# Reshaping a minibinder against a Rhizobiaceae response regulatory domain

Target, a response regulatory domain-containing protein from Rhizobiaceae: MGGSARKLIVVDDDPVDVRFVMRAFSDAGSMIEITHVADAELASDRLDREAFDYILLDINMPGTSGMDLLKRLRGRARTAVTPVIMLSSSSSTADVNRAYENGANAYAVKPSTLSGYRDFAEGFTRFWVDVAVSP

Starting minibinder: MKVRKSEREIEEIKKKGNTVKISVTLGKDNTIIFNFYYSEGDGELKFVFSLRIKAENGKEFSEEELEKALEKAKLYAEAYLKR

Predicted starting complex, target first:
Amino acid sequence: MGGSARKLIVVDDDPVDVRFVMRAFSDAGSMIEITHVADAELASDRLDREAFDYILLDINMPGTSGMDLLKRLRGRARTAVTPVIMLSSSSSTADVNRAYENGANAYAVKPSTLSGYRDFAEGFTRFWVDVAVSP
Amino acid sequence: MKVRKSEREIEEIKKKGNTVKISVTLGKDNTIIFNFYYSEGDGELKFVFSLRIKAENGKEFSEEELEKALEKAKLYAEAYLKR
């Protein structure tokens, strides 16, 4: 119970990925309220109006890319330090380096299974949400 | 396996046939980047996750900061080892 639920915005145009993410966080029992937005411009507008504790941001989206959105968000006071976790099918060192150069806090390779998404969601929860979790 | 040149392996954990390897890359501006590699059974180790930690004082990590960061990294790794 402790305080209000944490708020996560998921920016991803692929409904399959979003469904897996949503299911994975639910299965992990995370005390996280999730908002989904399907494109970077809608995400940008939403983030101007509402504060979130975390941003999960897909790199490859039609129109404005996740990398371009990340750069934009880091230039805004509201989102200058909000944790941004990039989500991408790429495992290349170049993409990871680029994400960090643009101000990302973490980089996750998209799992190929729901089980992989559950691992991600549980790890996310343990690292970002459960401040009282010890050992 | 793609490993950055400055990357150093700091932990390898095997459980139930699965392996998680944690390595560190020293970043600019007093940052530490943890990289996580995972293999199911006898499969190849694949990069799955990375996270960046910054020092609070802007200079060097204290011993306490490093210990806390490593403990959090291990907690993340445990998610991959529950099965």

The binder's fourth strand pairs with the target strand running from A106 to V109, beside target Y100. The binder's helix lies against a target helix bearing D119, E122, G123, R126 and F127. Below, residues numbered up to 83 are the binder's, and higher numbers are the target's.

All structures are computed, and every verdict on binding is a prediction from a modelled interface, not a measurement. Each round alters the reference, meaning the best design so far.

## Round 1

Q: Binder strand residue F47 rests on target S91, V96, Y107 and V109, and helix residue E78 forms a salt bridge with R126. What does F47->L/E78->D do?

A: Predicted affinity increases, and this becomes the reference. L47 keeps S91 and V109, while the shorter D78 only grazes R126. Binder L51 gains W128, though I53 loses F127. Neither the ring nor the salt bridge seems essential, but the replacements cannot be credited separately.

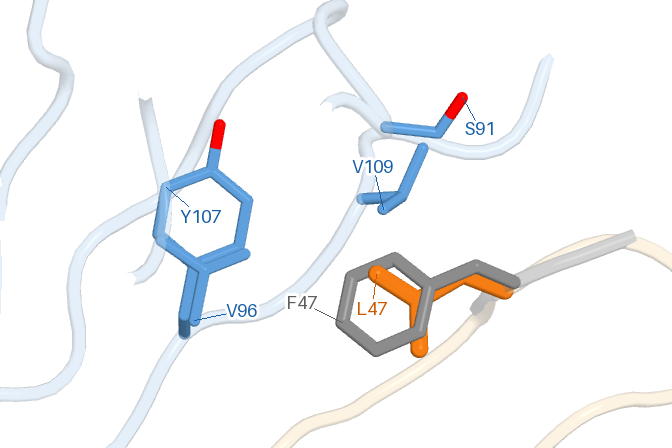
F47->L beside target S91, V96, Y107 and V109, with the old side chain gray, the new one orange and target residues blue. The close-ups each come from a single predicted structure, whose polar contacts are dashed; a bond that most other predictions lack is treated as absent in the text.

## Round 2

Q: Strand residue S50 hydrogen-bonds to target Y100 and pairs its backbone with Y107. Loop residue K82 forms a salt bridge with E122, near the like-charged R126. How does S50->M/K82->E fare?

A: The modelled interface deteriorates sharply, leaving no reliable pose. Methionine lacks serine's hydroxyl, and glutamate could repel E122. Either might be responsible.

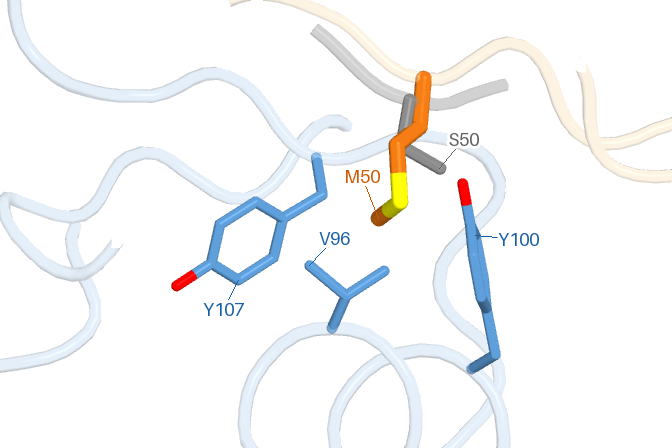
S50->M laid onto the earlier pose, with target V96, Y100 and Y107.

## Round 3

Q: Strand residue F49 sits against target A106, Y107, A108 and F120. What follows from F49->G?

A: Predicted affinity decreases greatly, and the binder's placement becomes uncertain. Glycine probably leaves this hydrophobic patch unfilled and loosens the pairing strand.

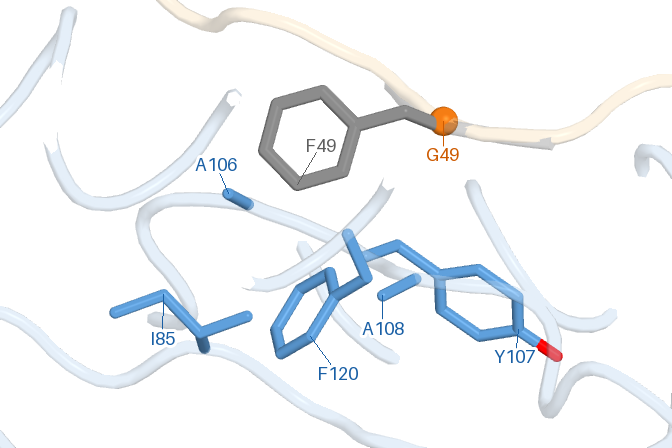
F49->G laid onto the earlier pose, with target I85, A106, Y107, A108 and F120.

## Round 4

Q: Helix residue A79 touches target E122, while terminal R83 hydrogen-bonds to S115 and forms a salt bridge with D119. What about A79->T/R83->H?

A: Predicted binding is essentially unchanged, so the reference stays. T79 still meets E122, and H83 just brushes D119. The arginine's polar links, probably exposed to water, appear to add little.

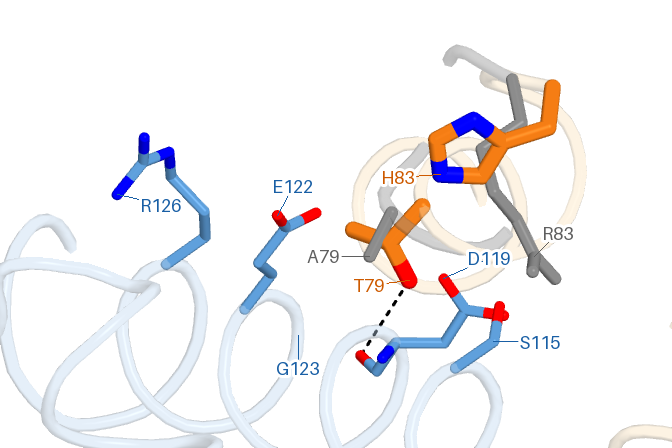
A79->T/R83->H with target S115, D119, E122, G123 and R126.

## Round 5

Q: Y80, at the end of the binder helix, leans on target D119. How does Y80->K compare?

A: It is far inferior by the score, with no dependable pose. Lysine could complement the aspartate's charge, but the broad ring apparently offers packing that a flexible chain cannot.

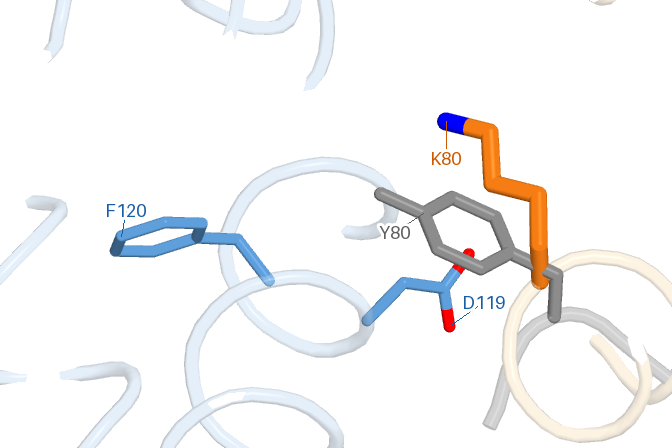
Y80->K with target D119 and F120.

## Round 6

Q: F49 covers the patch around target A106 and F120. Strand residue R52 lies on Y100 and hydrogen-bonds to the backbone at Y100, A104 and N105. What does F49->W/R52->I bring?

A: The pair is predicted to weaken binding severely, and no convincing pose emerges. Tryptophan may crowd the patch, while isoleucine cannot make arginine's side-chain hydrogen bonds.

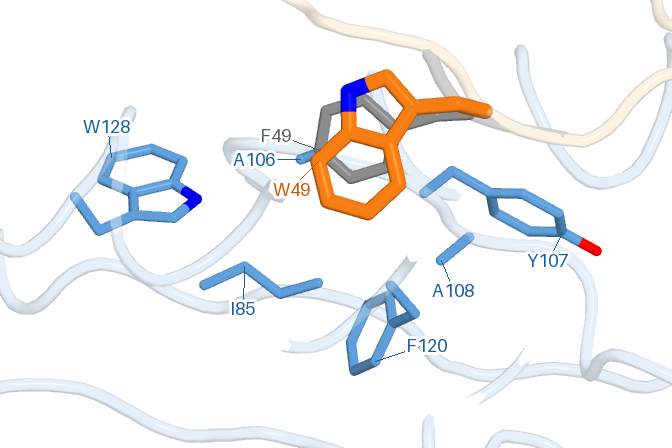
F49->W with target I85, A106, Y107, A108, F120 and W128.

## Round 7

Q: With F49 on that same patch and K82 paired with target E122, what comes of F49->Y/K82->W?

A: Predicted affinity decreases steeply, and the model cannot place the binder with confidence. Burying a hydroxyl among nonpolar groups may be costly, but the loss of K82's charge could also contribute.

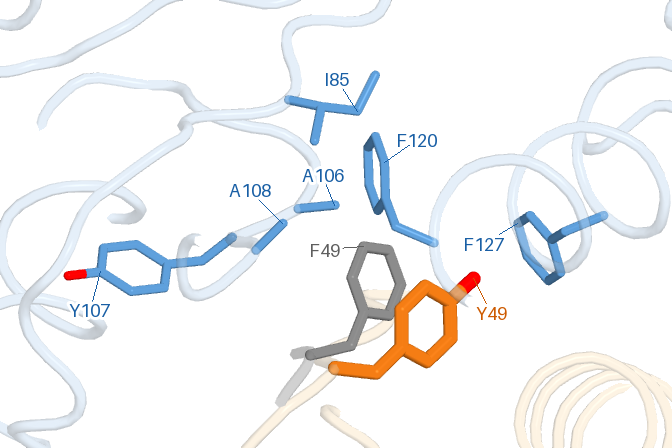
F49->Y laid onto the earlier pose, with target I85, A106, Y107, A108, F120 and F127.

## Round 8

Q: S39, in the binder's third strand, has no lasting target contact. What is the effect of S39->G?

A: The modelled interface holds level, and the reference is kept. G39 also stays clear of the target, which plausibly explains the indifference.

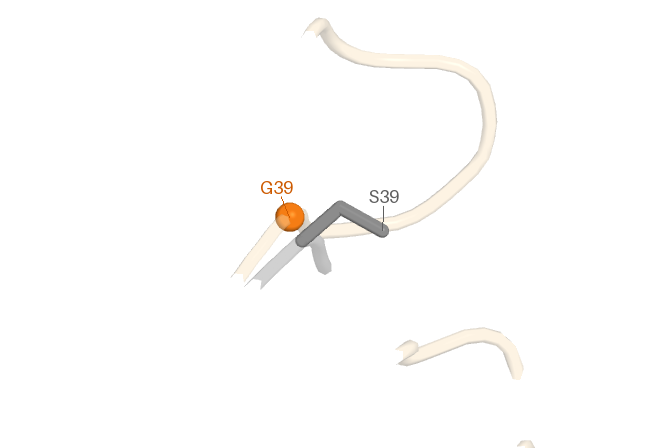
S39->G, with no target residue close enough to draw.

## Round 9

Q: Strand residue L51 touches target F127 and W128, and its backbone hydrogen-bonds to Y100. Its neighbour R52 engages Y100, A104 and N105. How does L51->Q/R52->I turn out?

A: It is predicted to diminish binding greatly, with no settled pose. A polar amide may suit the aromatic pair poorly. R52->I also appeared in round 6, making it a suspect, though it has not been tried alone.

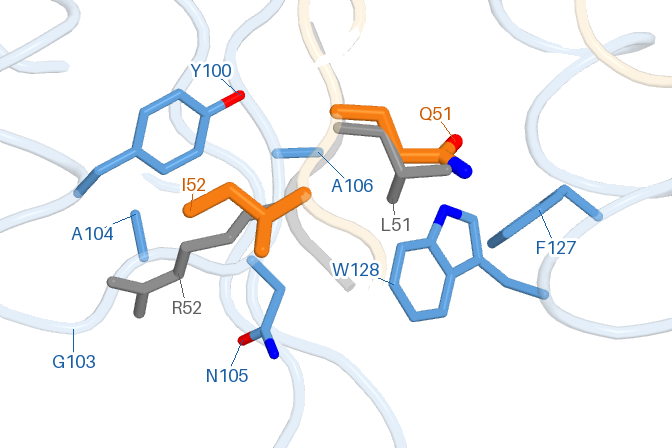
L51->Q/R52->I with target Y100, G103, A104, N105, A106, F127 and W128.

## Round 10

Q: On the binder helix, K72 lies against target F127 and Y76 against G123. What happens with K72->V/Y76->S?

A: The modelled interface deteriorates markedly. V72 touches F127 and V131, and S76 hydrogen-bonds to the backbone of G123. Serine may cover this largely nonpolar spot too poorly, although shortening K72 could matter too.

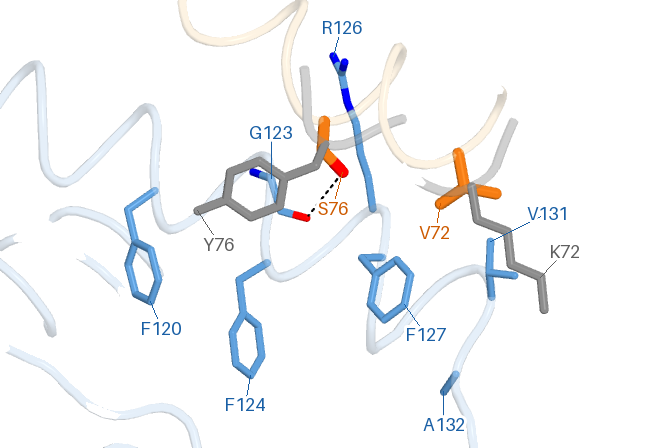
K72->V/Y76->S with target F120, G123, F124, R126, F127, V131 and A132.

## Round 11

Q: L51 meets target F127 and W128, and Y76 sits over G123. Where does L51->A/Y76->V lead?

A: This pair is predicted to boost binding and becomes the reference. A51 retains leucine's contacts, and V76 reaches F127 as well as G123. Binder F49 trades Y107 for W128 and I53 regains F127, while R52 loses hydrogen bonds to Y100. Smaller nonpolar side chains may let the target's aromatic rings nestle closer, though neither replacement is isolated.

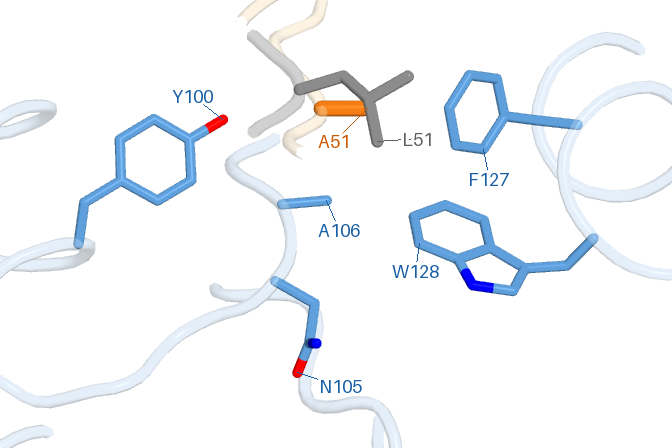
L51->A with target Y100, N105, A106, F127 and W128.

## Round 12

Q: R52 now rests on target Y100, hydrogen-bonds to the backbone of A104 and pairs with N105. What does R52->K do?

A: Predicted affinity stays about the same, and arginine is retained. Lysine drops the A104 bond but keeps Y100 and N105, which seems sufficient in this setting.

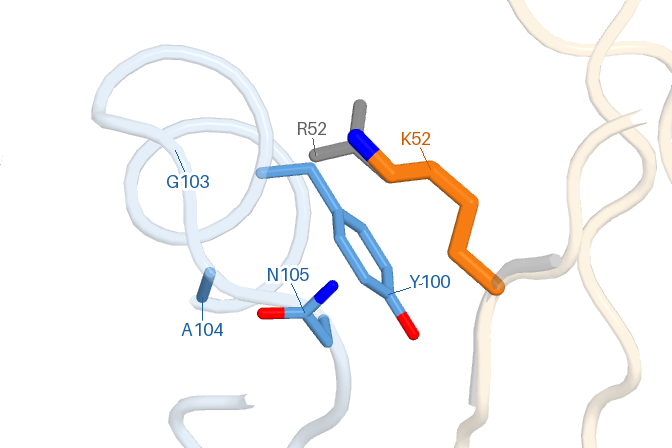
R52->K with target Y100, G103, A104 and N105.

## Round 13

Q: Helix residue L75 presses on target R126 and makes a backbone hydrogen bond to it. How does L75->T fare?

A: Predicted affinity increases substantially, giving a new reference. T75 keeps the hydrogen bond but gives up the packing. Elsewhere, binder F34 gains V131, and F36 and F49 gain F127, while I33 leaves Y100 and F49 leaves F120. Removing leucine's bulk seems to let the binder's phenylalanines settle around F127.

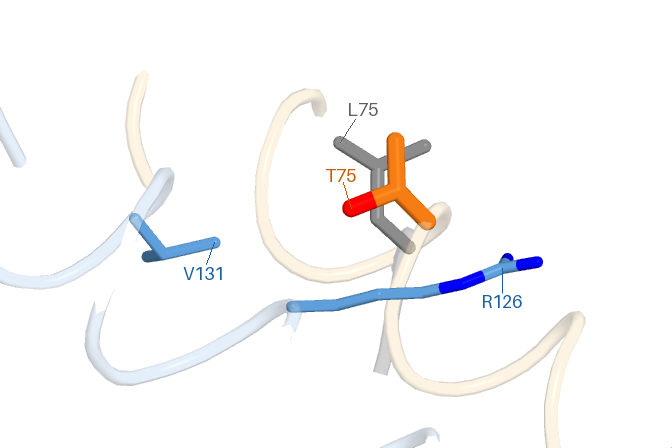
L75->T with target R126 and V131.

## Round 14

Q: F49 now contacts target A106, A108, F127 and W128, while helix residue A69 skims P135. What results from F49->E/A69->K?

A: The variant is far inferior by the score and lacks a trustworthy pose. Burying a charge in F49's hydrophobic seat is the likelier cause, though K69 may share the blame.

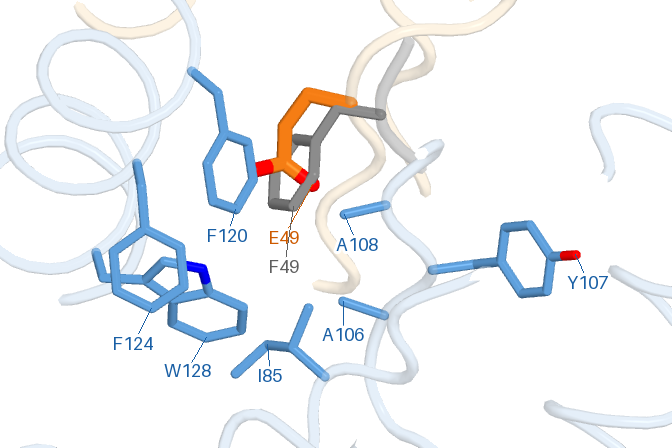
F49->E laid onto the earlier pose, with target I85, A106, Y107, A108, F120, F124 and W128.

## Round 15

Q: Y80 still lies on target D119. What about Y80->F?

A: It is predicted to weaken binding. F80 keeps D119, and binder R52 and R83 gain contacts, but F36 loses F127, and F49 and I53 lose W128. Together with round 5, this suggests that both ring and hydroxyl matter, although no hydrogen bond is seen to explain the hydroxyl's role.

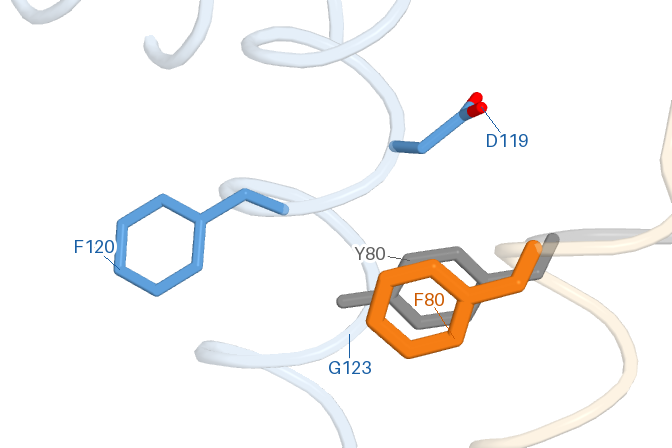
Y80->F with target D119, F120 and G123.

## Round 16

Q: In the reference carrying T75, R52 touches target Y100 and pairs with N105. What does R52->K do here?

A: Predicted affinity decreases sharply, unlike in round 12. Lysine keeps the local contacts, but F34 loses V131, and F36 and F49 lose F127, as I33 returns to Y100 and F49 to F120. The binder appears to slip back to its earlier seating, for reasons the local contacts do not reveal.

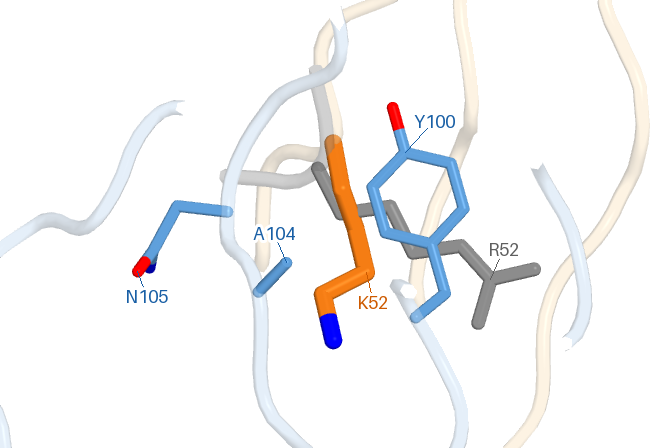
R52->K with target Y100, A104 and N105.

## Round 17

Q: S39 remains away from the target, and R52 lies along Y100 and N105. How does S39->G/R52->K compare?

A: Binding is predicted to diminish greatly. The contacts shift as in round 16, and G39 touches no target residue steadily. The lysine alone is probably enough to account for this.

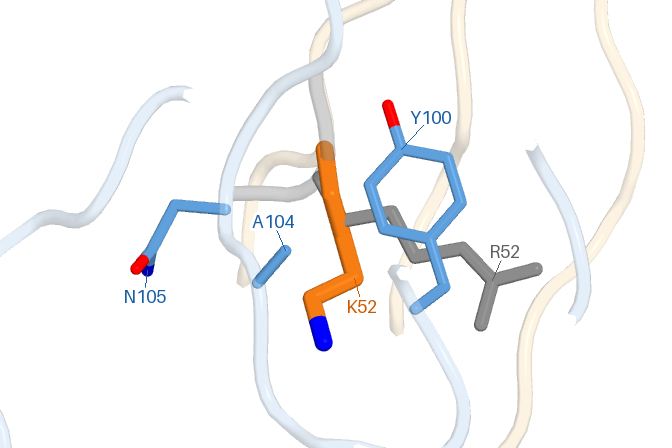
R52->K with target Y100, A104 and N105.

## Round 18

Q: E12, in the binder's first strand, makes no persistent target contact. What follows from E12->T?

A: The modelled interface deteriorates heavily. T12 makes none either, yet the phenylalanine contacts gained in round 13 vanish again. Nothing local explains this, which suggests that the predicted seating is delicate.

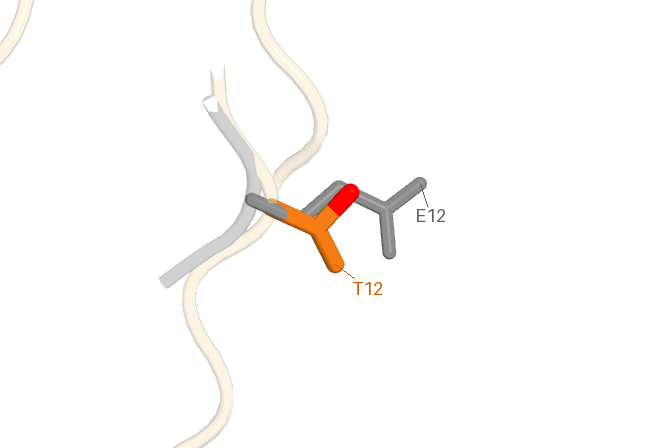
E12->T, with no target residue close enough to draw.

## Round 19

Q: On the binder helix, A69 grazes target P135 and A79 touches E122. What does A69->M/A79->E bring?

A: Predicted affinity decreases by a wide margin. M69 finds no stable partner, while E79 forms a salt bridge with R126 but sits near the like-charged E122. F34 and F36 lose F127, and F49 loses W128. Repulsion or added bulk may unseat the helix, but the pair cannot be disentangled.

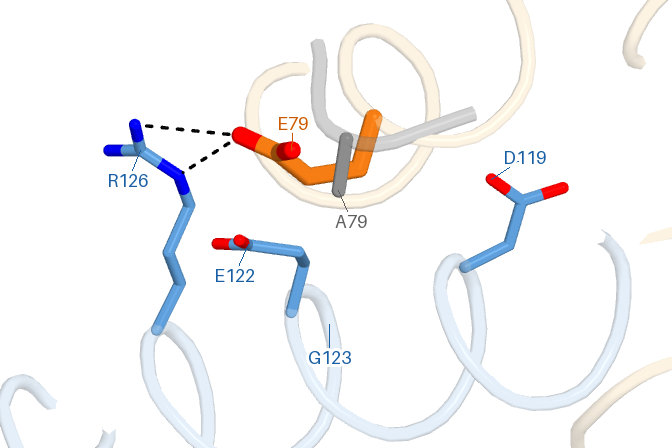
A79->E with target D119, E122, G123 and R126.

## The resulting design

The best design comes from round 13 and is far superior to the start by the score, with a confidently modelled interface. It carries F47->L/L51->A/L75->T/Y76->V/E78->D.

Final sequence: MKVRKSEREIEEIKKKGNTVKISVTLGKDNTIIFNFYYSEGDGELKLVFSARIKAENGKEFSEEELEKALEKAKTVADAYLKR

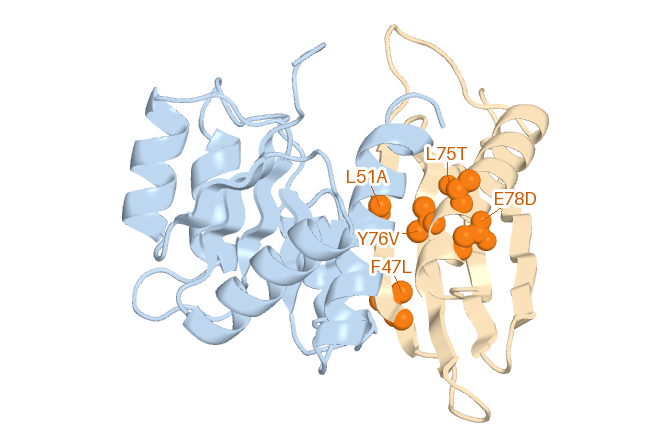
The final complex, with the target pale blue, the binder pale orange and the side chains that differ from the start as orange spheres.

## What this target wants

The predictions favor a binder strand whose backbone pairs with target V109, Y107 and N105 through V48, S50 and R52. Serine at 50 supplies a hydrogen bond to Y100, and arginine is the safest choice at 52.

They also favor hydrophobic packing around target F127 and W128, supplied by F34, F36, F49, A51, I53 and V76. Phenylalanine is preferred at 49, where every variant fares much worse, although only glycine was tested alone. Compact side chains do well at 51 and 76 when introduced together. Threonine beats leucine at 75, beside R126, and tyrosine is preferred at 80, against D119.

The salt bridges from 78 and 83 look dispensable. The predictions argue against removing the ring at 49 or 80 and, less certainly, against polar side chains at 49, 51 and 76 or acidic ones near target E122. Even conservative or distant replacements deserve caution, since they can undo the modelled packing around F127.